Scientist: How does a nanobody grip a site where exposed strand backbone and greasy side chains lie among charged groups? Any polar group it buries gives up water and needs a new partner. Our target is a bacterial Clan AA aspartic protease, and numbering runs sequentially along each chain, without an antibody scheme.

Target: MIQGVVSPDGVPTIQVQVANQEWAATIDTGFNGDLELPEALRTSLNIRDTFGLVKFALAGGQTIEEYVYIVDFPFDGRLVEAAVTFVSDNQILIGTRLLQDYWLQINFVTRTVALERVAAVS

Starting nanobody: EVQLVESGGGLVQPGGSLTLSCAASGFTISNRIMAWYRQAPGKKRELVAGIIRSGLTRYMDSVKGRFTISRDNAKNSVYLQMNSLRAEDTAVYYCATRPRSEDGLSLDDPSGRLWGQGTLVTVSS

This is the structural model for those sequences.
């Protein structure tokens, strides 16, 4: 189980490990990839593979093309091969593809976030 | 022993369809990038489609809209659905993944992959 908080701006966040440091990451249910990371972190990461140019759908029906890289990403006590796009800002975004096996609970009254992995049983 | 075994190739007329299958043994595909490549006679082996752990896909331009890569982690298998086949799709098709001991440079570079034996697809009238 991962626990996090809703920020003062109303954004659900959890702590993640990138380049052996803890970072706040935003859970973005409108992003259908794994991760967006700041470009500044690229050189601190071991890029396992370059996946290539991928189209992503945005809200409002727009698409963008981004280069996608594959990294080993510590998540919920496990290493996963995660697809990363690098962006010019300093935000870390977690997309819905990373969360496909999880219950996501966001409580805006208590300002809490929980991610619990759902067992793959019948 | 680690293996990838492709199947489903054959002779088909232009406009036809085939489904290729790739069964993995000796390892699980659930946390891996899987891809299909193809090699026509006298040509370099080239990426056809790739799929990551979580289902994000990439296709070469000439097959986009006609081919669909998919994975079934429970069956430890990857598939390539090929529709609207053309003569230029004639090739040996290979399933591939990155070996554990090496980092690949790019999915576009076929070097250093773990390969199956391939399955021949011939598109001819």
């Amino acid at each position: 189980m991962i626990q996090g908080v809703v920020s003062p701006d109303g954004v659900p966040t959890i702590q993640v490990q990138v380049a052996n440091q803890e970072w706040a990451a935003t859970i973005d249910t409108g992003f259908n990839g794994d991760l967006e990371l700041p470009e500044a972190l690229r050189t601190s990461l071991n890029i396992r593979d370059t996946f290539g140019l991928v189209k992503f759908a945005l809200a409002g029906g727009q698409t963008i093309e981004e280069y996608v890289y594959i990294v080993d990403f510590p998540f919920d006590g496990r290493l996963v091969e995660a697809a990363v796009t690098f962006v010019s800002d300093n935000q870390i975004l977690i997309g819905t593809r990373l969360l496909q096996d999880y219950w996501l609970q966001i409580n805006f009254v208590t300002r809490t976030v929980a991610l619990e992995r759902v067992a793959a049983v019948s | 022993e680690v293996q990838l075994v492709e199947s489903g190739g054959g002779l088909v007329q232009p406009g036809g369809s085939l489904t290729l299958s790739c069964a993995a043994s000796g390892f699980t595909i659930s946390n891996r990038i899987m891809a299909w490549y193809r090699q026509a006679p006298g040509k370099k082996r080239e990426l056809v489609a790739g799929i990551i752990r979580s289902g994000l896909t990439r296709y070469m331009d000439s097959v986009k809209g006609r081919f669909t890569i998919s994975r079934d982690n429970a069956k430890n298998s990857v598939y390539l659905q090929m529709n609207s086949l053309r003569a230029e799709d004639t090739a040996v098709y290979y399933c591939a993944t990155r070996p554990r001991s090496e980092d690949g440079l790019s999915l576009d570079d076929p070097s250093g992959r773990l390969w199956g034996q391939g399955t021949l697809v011939t598109v001819s009238s």

Colleague: Every structure and binding effect we discuss is computed, not measured. In the starting model, the binder's CDR3 runs along target residues R48 to F51, CDR1 and CDR2 gather around target F51, and CDR2 also reaches target D34 and R97. Each variant is compared with the template, meaning the best design so far.

Scientist: Is G50V with L105Y something I'd regret ordering, binding-wise?

Colleague: Probably; predicted binding gets worse, so the template stays. Binder G50 in CDR2 only grazes target F51, and L105 in CDR3 makes little contact with target D49 and T50. The variant has no reliable modelled placement. Added bulk may crowd the interface or shift a loop, but this pair doesn't show which mutation is responsible.

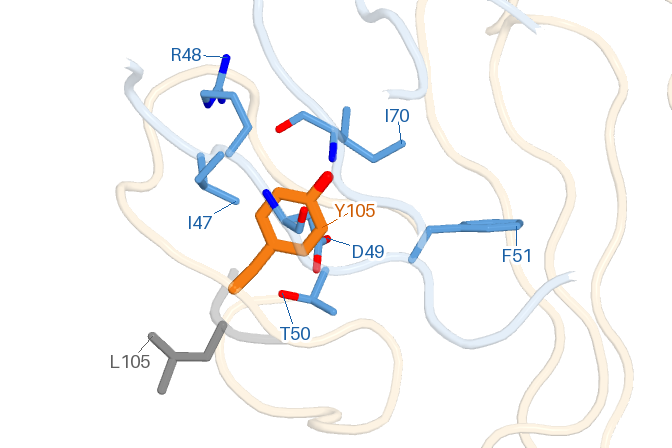
L105Y overlaid on the template's pose near target D49, T50 and F51, with the old side chain gray, the new one orange and target residues blue. Only one of the repeated predictions is pictured each time, with dashes for its possible hydrogen bonds; a bond that most other predictions lack is treated as absent in the text.

Scientist: With R58I, does the binder become less sticky toward the target?

Colleague: Yes, it is predicted to be far less sticky, and we drop it. R58 in CDR2 lies against target F51 and G52 and hydrogen bonds to the F51 backbone. The isoleucine variant cannot be placed with confidence. Arginine offers a long stem for packing and a hydrogen-bonding tip, and short, nonpolar isoleucine presumably cannot do both jobs.

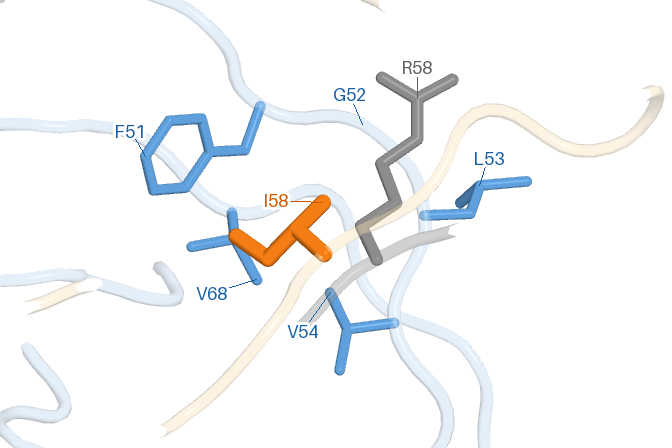
R58I beside target F51, G52 and L53.

Scientist: Can you tell me whether R58H with L107F improves or worsens binding?

Colleague: It greatly worsens predicted binding, so neither is kept. Besides replacing R58, it alters CDR3's L107, which rests on target F51 and hydrogen bonds through its backbone to target D49 and T50. No trustworthy pose emerges. Histidine may lack arginine's reach, which would fit R58I, although L107F could contribute.

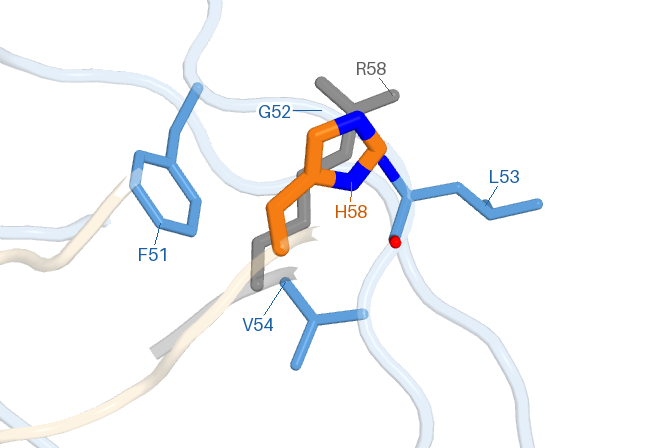
R58H beside target residues F51 to V54.

Scientist: Would swapping the template for the I33S variant improve our hit?

Colleague: No, the prediction is a large setback, and the template stands. I33 in CDR1 nestles against target D49, F51 and I70, with a backbone hydrogen bond to target E81. With serine, the binding geometry is uncertain. A small polar side chain probably covers that largely hydrophobic patch poorly.

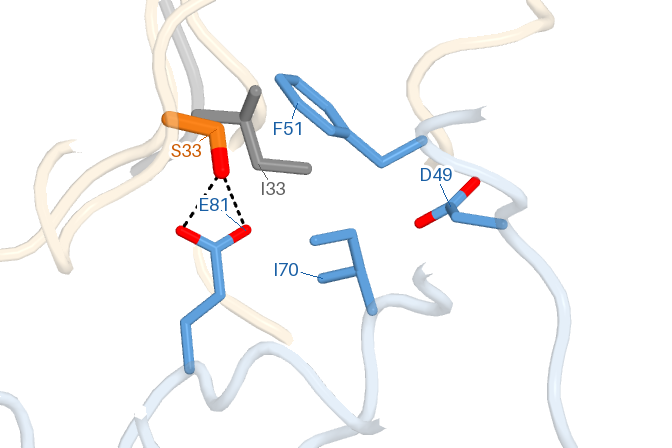
I33S among target D49, F51, I70 and E81.

Scientist: How does R32I alter the interaction between binder and target?

Colleague: The predicted interaction is greatly enhanced, and this variant becomes the template. R32 in CDR1 hardly meets target E81, whereas isoleucine packs against it, though binder I33 loses contact with target I70. An opposite charge nearby doesn't guarantee a salt bridge. Removing a long, flexible, poorly engaged side chain may be the benefit, but the contacts don't explain its size.

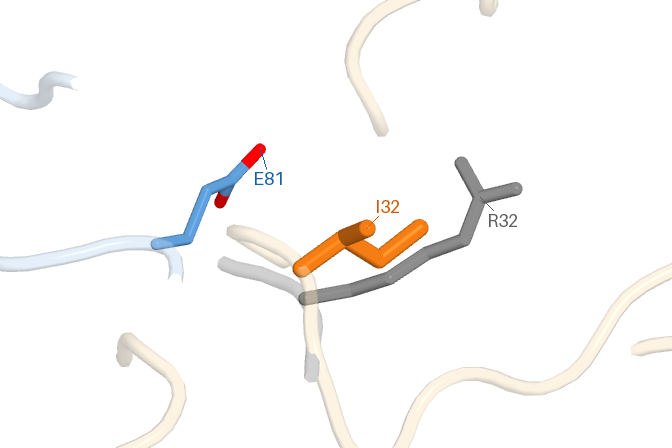
R32I next to target E81.

Scientist: Would I regret ordering R53K?

Colleague: Probably; computed binding gets far worse, so R53 stays. This CDR2 arginine forms a salt bridge with target D34, leans on target V80 and hydrogen bonds to the backbone of target E81. Lysine keeps the charge, yet the variant has no dependable pose, leaving no new contacts to explain the loss.

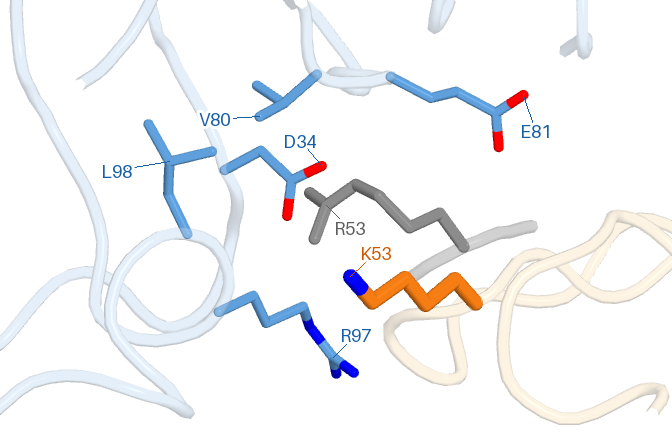
R53K near target D34, V80 and E81.

Scientist: With R53Y and L105Y together, does the binder become less sticky?

Colleague: No, it is predicted to be about equally sticky, and the template is unchanged. Binder Y53 gives up the salt bridge and hydrogen bond but lies against target V80 and L98. Binder Y105 keeps the backbone pairing with target R48 and T50 that leucine makes in this template, and adds contact with target D49. Nonpolar packing may offset the lost polar bonds.

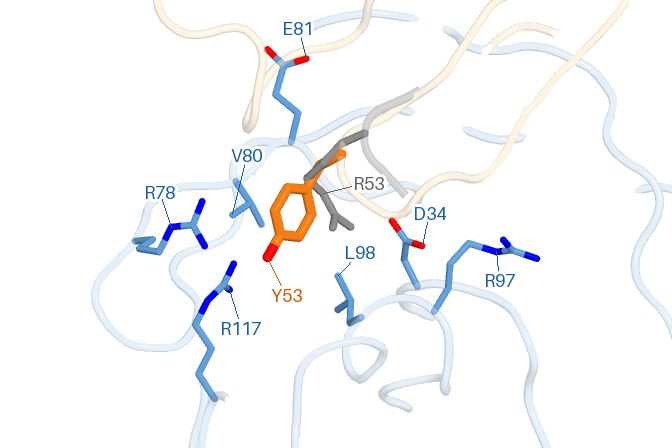
R53Y near target D34, V80, E81 and L98.

Scientist: Does T57Y with L107F improve or worsen binding?

Colleague: It worsens modelled binding, and both are set aside. Position 57 in CDR2 only brushes target F51 with either residue. Binder F107 keeps its contacts with target T50 and F51 and adds packing against target D49. Elsewhere, binder I33 and L56 gain contact with target I70 and F56 respectively, but both lose target F51, and L56 also loses target V68. Disturbed packing around F51 is a plausible cause, attributable to either mutation.

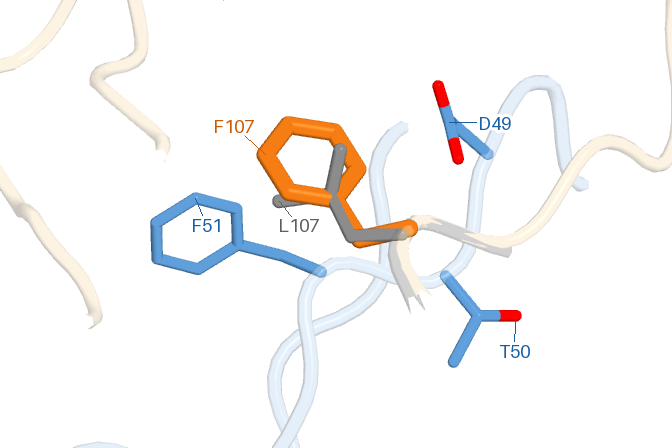
L107F beside target D49, T50 and F51.

Scientist: Would swapping the template for R53Y alone improve our hit?

Colleague: No, it's predicted to be a lateral change, so we keep arginine. Tyrosine again trades the bonds to target D34 and E81 for a seat against target V80 and L98, while binder S54 loses its backbone hydrogen bond to target R97. The salt bridge therefore looks dispensable. L105Y also looks neutral alongside R53Y, which casts some suspicion on G50V earlier, albeit in a different template.

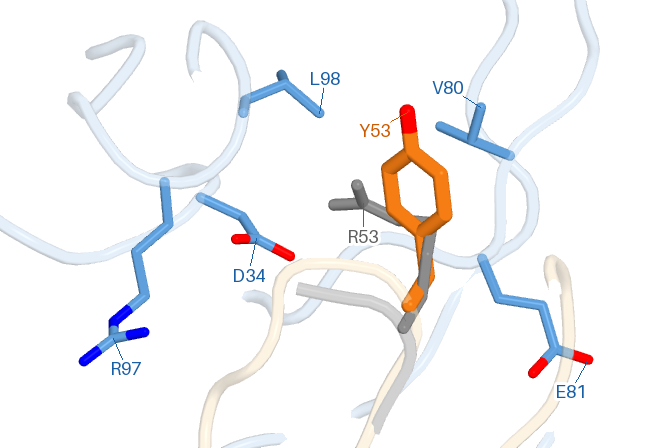
R53Y with target D34, V80, R97 and L98.

Scientist: Tell me how I52L with S106G alters the interaction.

Colleague: The computed interaction is sharply diminished, and neither carries forward. I52 in CDR2 presses on target F51, and S106 in CDR3 makes a backbone hydrogen bond to target D49. The variant's placement is unresolved. Leucine's different branching might fit poorly, or glycine might loosen the loop, but the pair cannot separate these ideas.

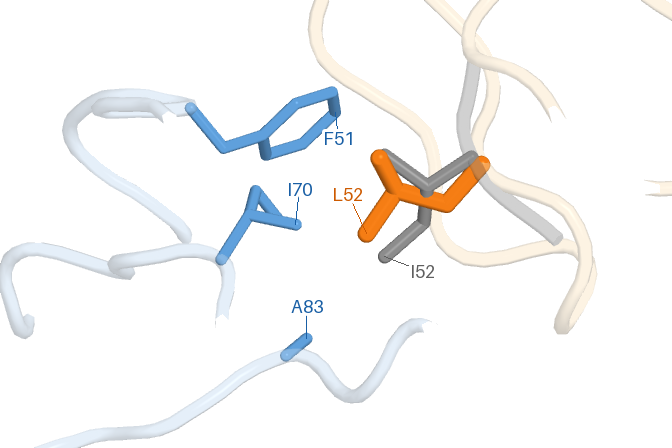
I52L near target F51, I70 and A83.

Scientist: Is I32T with R53N an order I'd regret?

Colleague: Not really; expected binding is about unchanged, and the template remains. Both new residues only skim target E81. The packing from binder I32 and the bonds from R53 disappear, while binder I33 regains target I70. Unless the mutations offset each other, this suggests that R32I helps mainly by removing arginine. It also makes the lysine result at position 53 more puzzling.

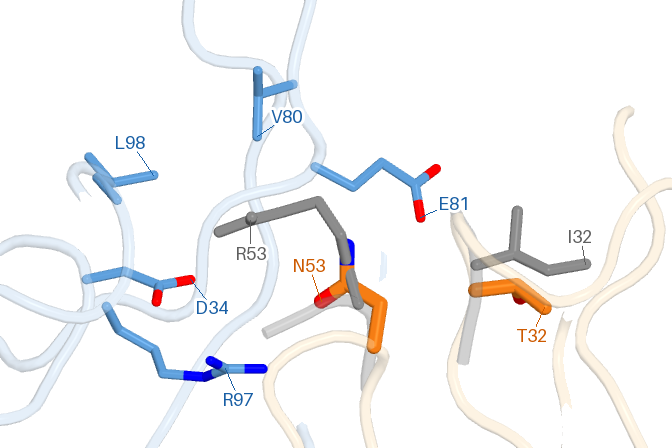
R53N and I32T near target D34, V80 and E81.

Scientist: Does the binder become less sticky with I33L and R100E?

Colleague: No, it is predicted to become stickier, and both join the template. Binder I33 packs only against target F51 in the outgoing template; leucine also reaches target I70 and makes a backbone hydrogen bond to target E81. In CDR3, R100 scarcely contacts target R48, whereas E100 makes a backbone hydrogen bond to it. Fuller hydrophobic coverage and a more compatible charge near R48 could each help, but neither is isolated.

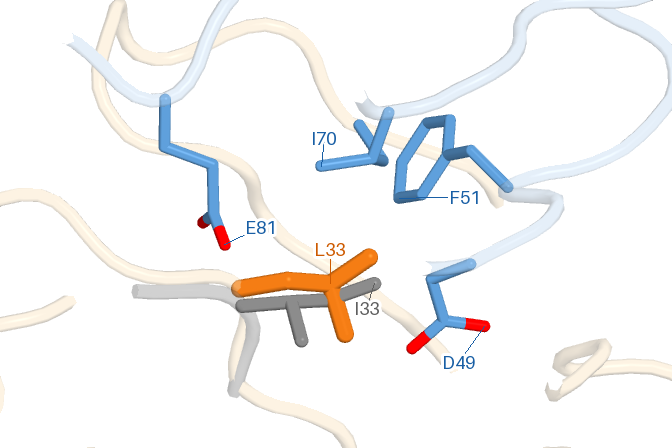
I33L among target F51, I70 and E81.

Scientist: Can you tell me whether D103G with S106N improves or worsens binding?

Colleague: Neither; the prediction looks neutral, so we don't adopt it. D103 in CDR3 hydrogen bonds to target N46 and forms a salt bridge with target R48, and glycine loses both. Binder N106 keeps the backbone bond to target D49 and adds packing against target T50. New backbone bonds, from binder E102 to target R48 and binder L107 to target D49, may help compensate.

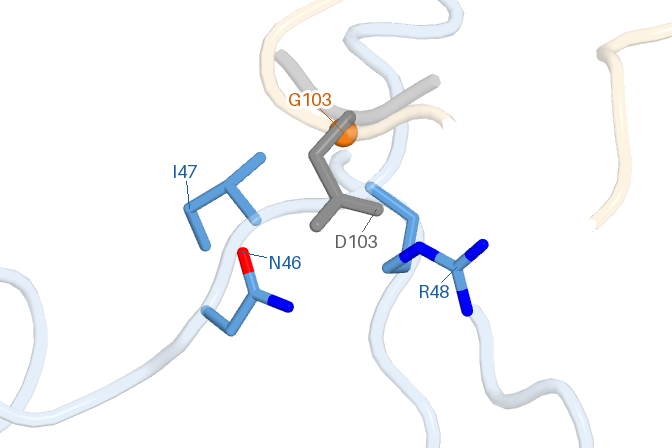
D103G beside target N46, I47 and R48.

Scientist: Would moving to the variant with N31T and D103S improve our hit?

Colleague: Yes, it's a predicted improvement, and it becomes the template. Position 31 in CDR1 stays in marginal contact with target E81. Binder S103 gives up the salt bridge but hydrogen bonds to both target N46 and R48. Binder R98 gains a salt bridge with target D49, and E102 a backbone bond to target R48. The contacts point toward serine suiting this polar network, though N31T may share the credit.

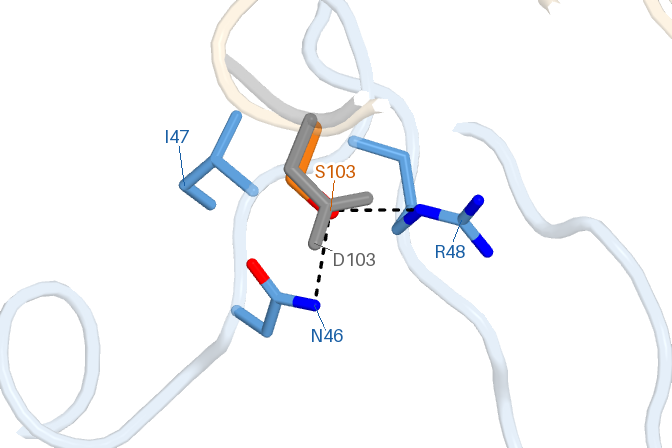
D103S beside target N46, I47 and R48.

Scientist: How do I52M and L56F together alter the interaction?

Colleague: They leave the predicted interaction about unaltered, and the template stays. In CDR2, M52 keeps isoleucine's contact with target F51 and extends to target V68, I70 and A83. Binder F56 keeps target V54, loses F51, and reaches the target's G33, F56 and R97. Binder S54 loses its backbone bond to target Q100. Those losses may cancel the wider packing.

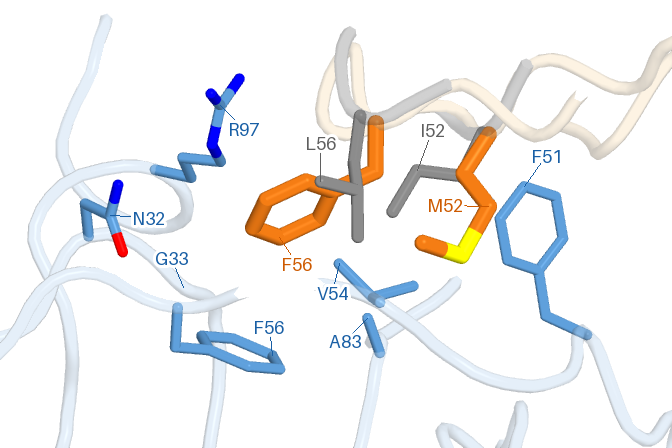
L56F and I52M among target F51, V54, F56, A83 and R97.

Scientist: Which design comes out best overall?

Colleague: The one carrying N31T, R32I, I33L, R100E and D103S. It is predicted to bind far better than the start, with a confidently modelled interface.

Its sequence: EVQLVESGGGLVQPGGSLTLSCAASGFTISTILMAWYRQAPGKKRELVAGIIRSGLTRYMDSVKGRFTISRDNAKNSVYLQMNSLRAEDTAVYYCATRPESESGLSLDDPSGRLWGQGTLVTVSS

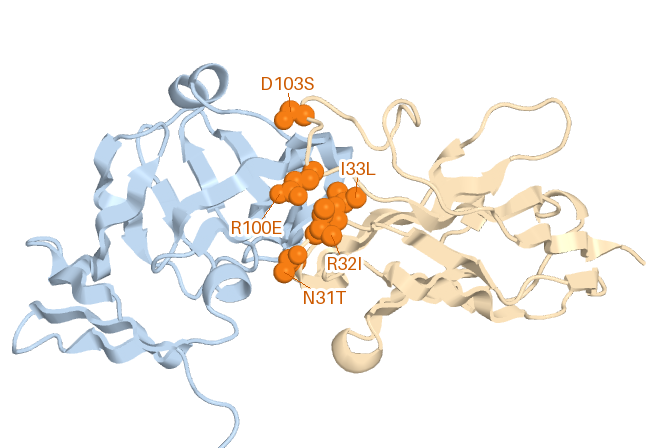
The whole final complex, with the target pale blue, the binder pale orange and side chains that differ from the start as orange spheres.

Scientist: So what does this target want from a binder?

Colleague: The predictions favor a snug collar around target F51, supplied by binder L33, I52, L56, L107 and R58. They favor an aliphatic residue at 33 and arginine at 58, where it also bonds to the target backbone. Alongside, binder G104 to L107 hydrogen bond through their backbone to target I47 through T50, while binder R98 and R113 pair with target D49, and R98 also with target E81. The favored design has a small polar serine at 103 and glutamate at 100 near target R48, though each arrives with a partner mutation.

At binder position 32, the predictions favor a compact, uncharged residue over arginine. Position 53 accepts arginine or tyrosine, and asparagine alongside I32T, but not lysine. They argue against serine at 33 and against replacing R58, and suggest caution with G50V, I52L, T57Y, S106G and L107F, which appear only in losing pairs. Extra bulk and broader contact do not by themselves improve predicted binding.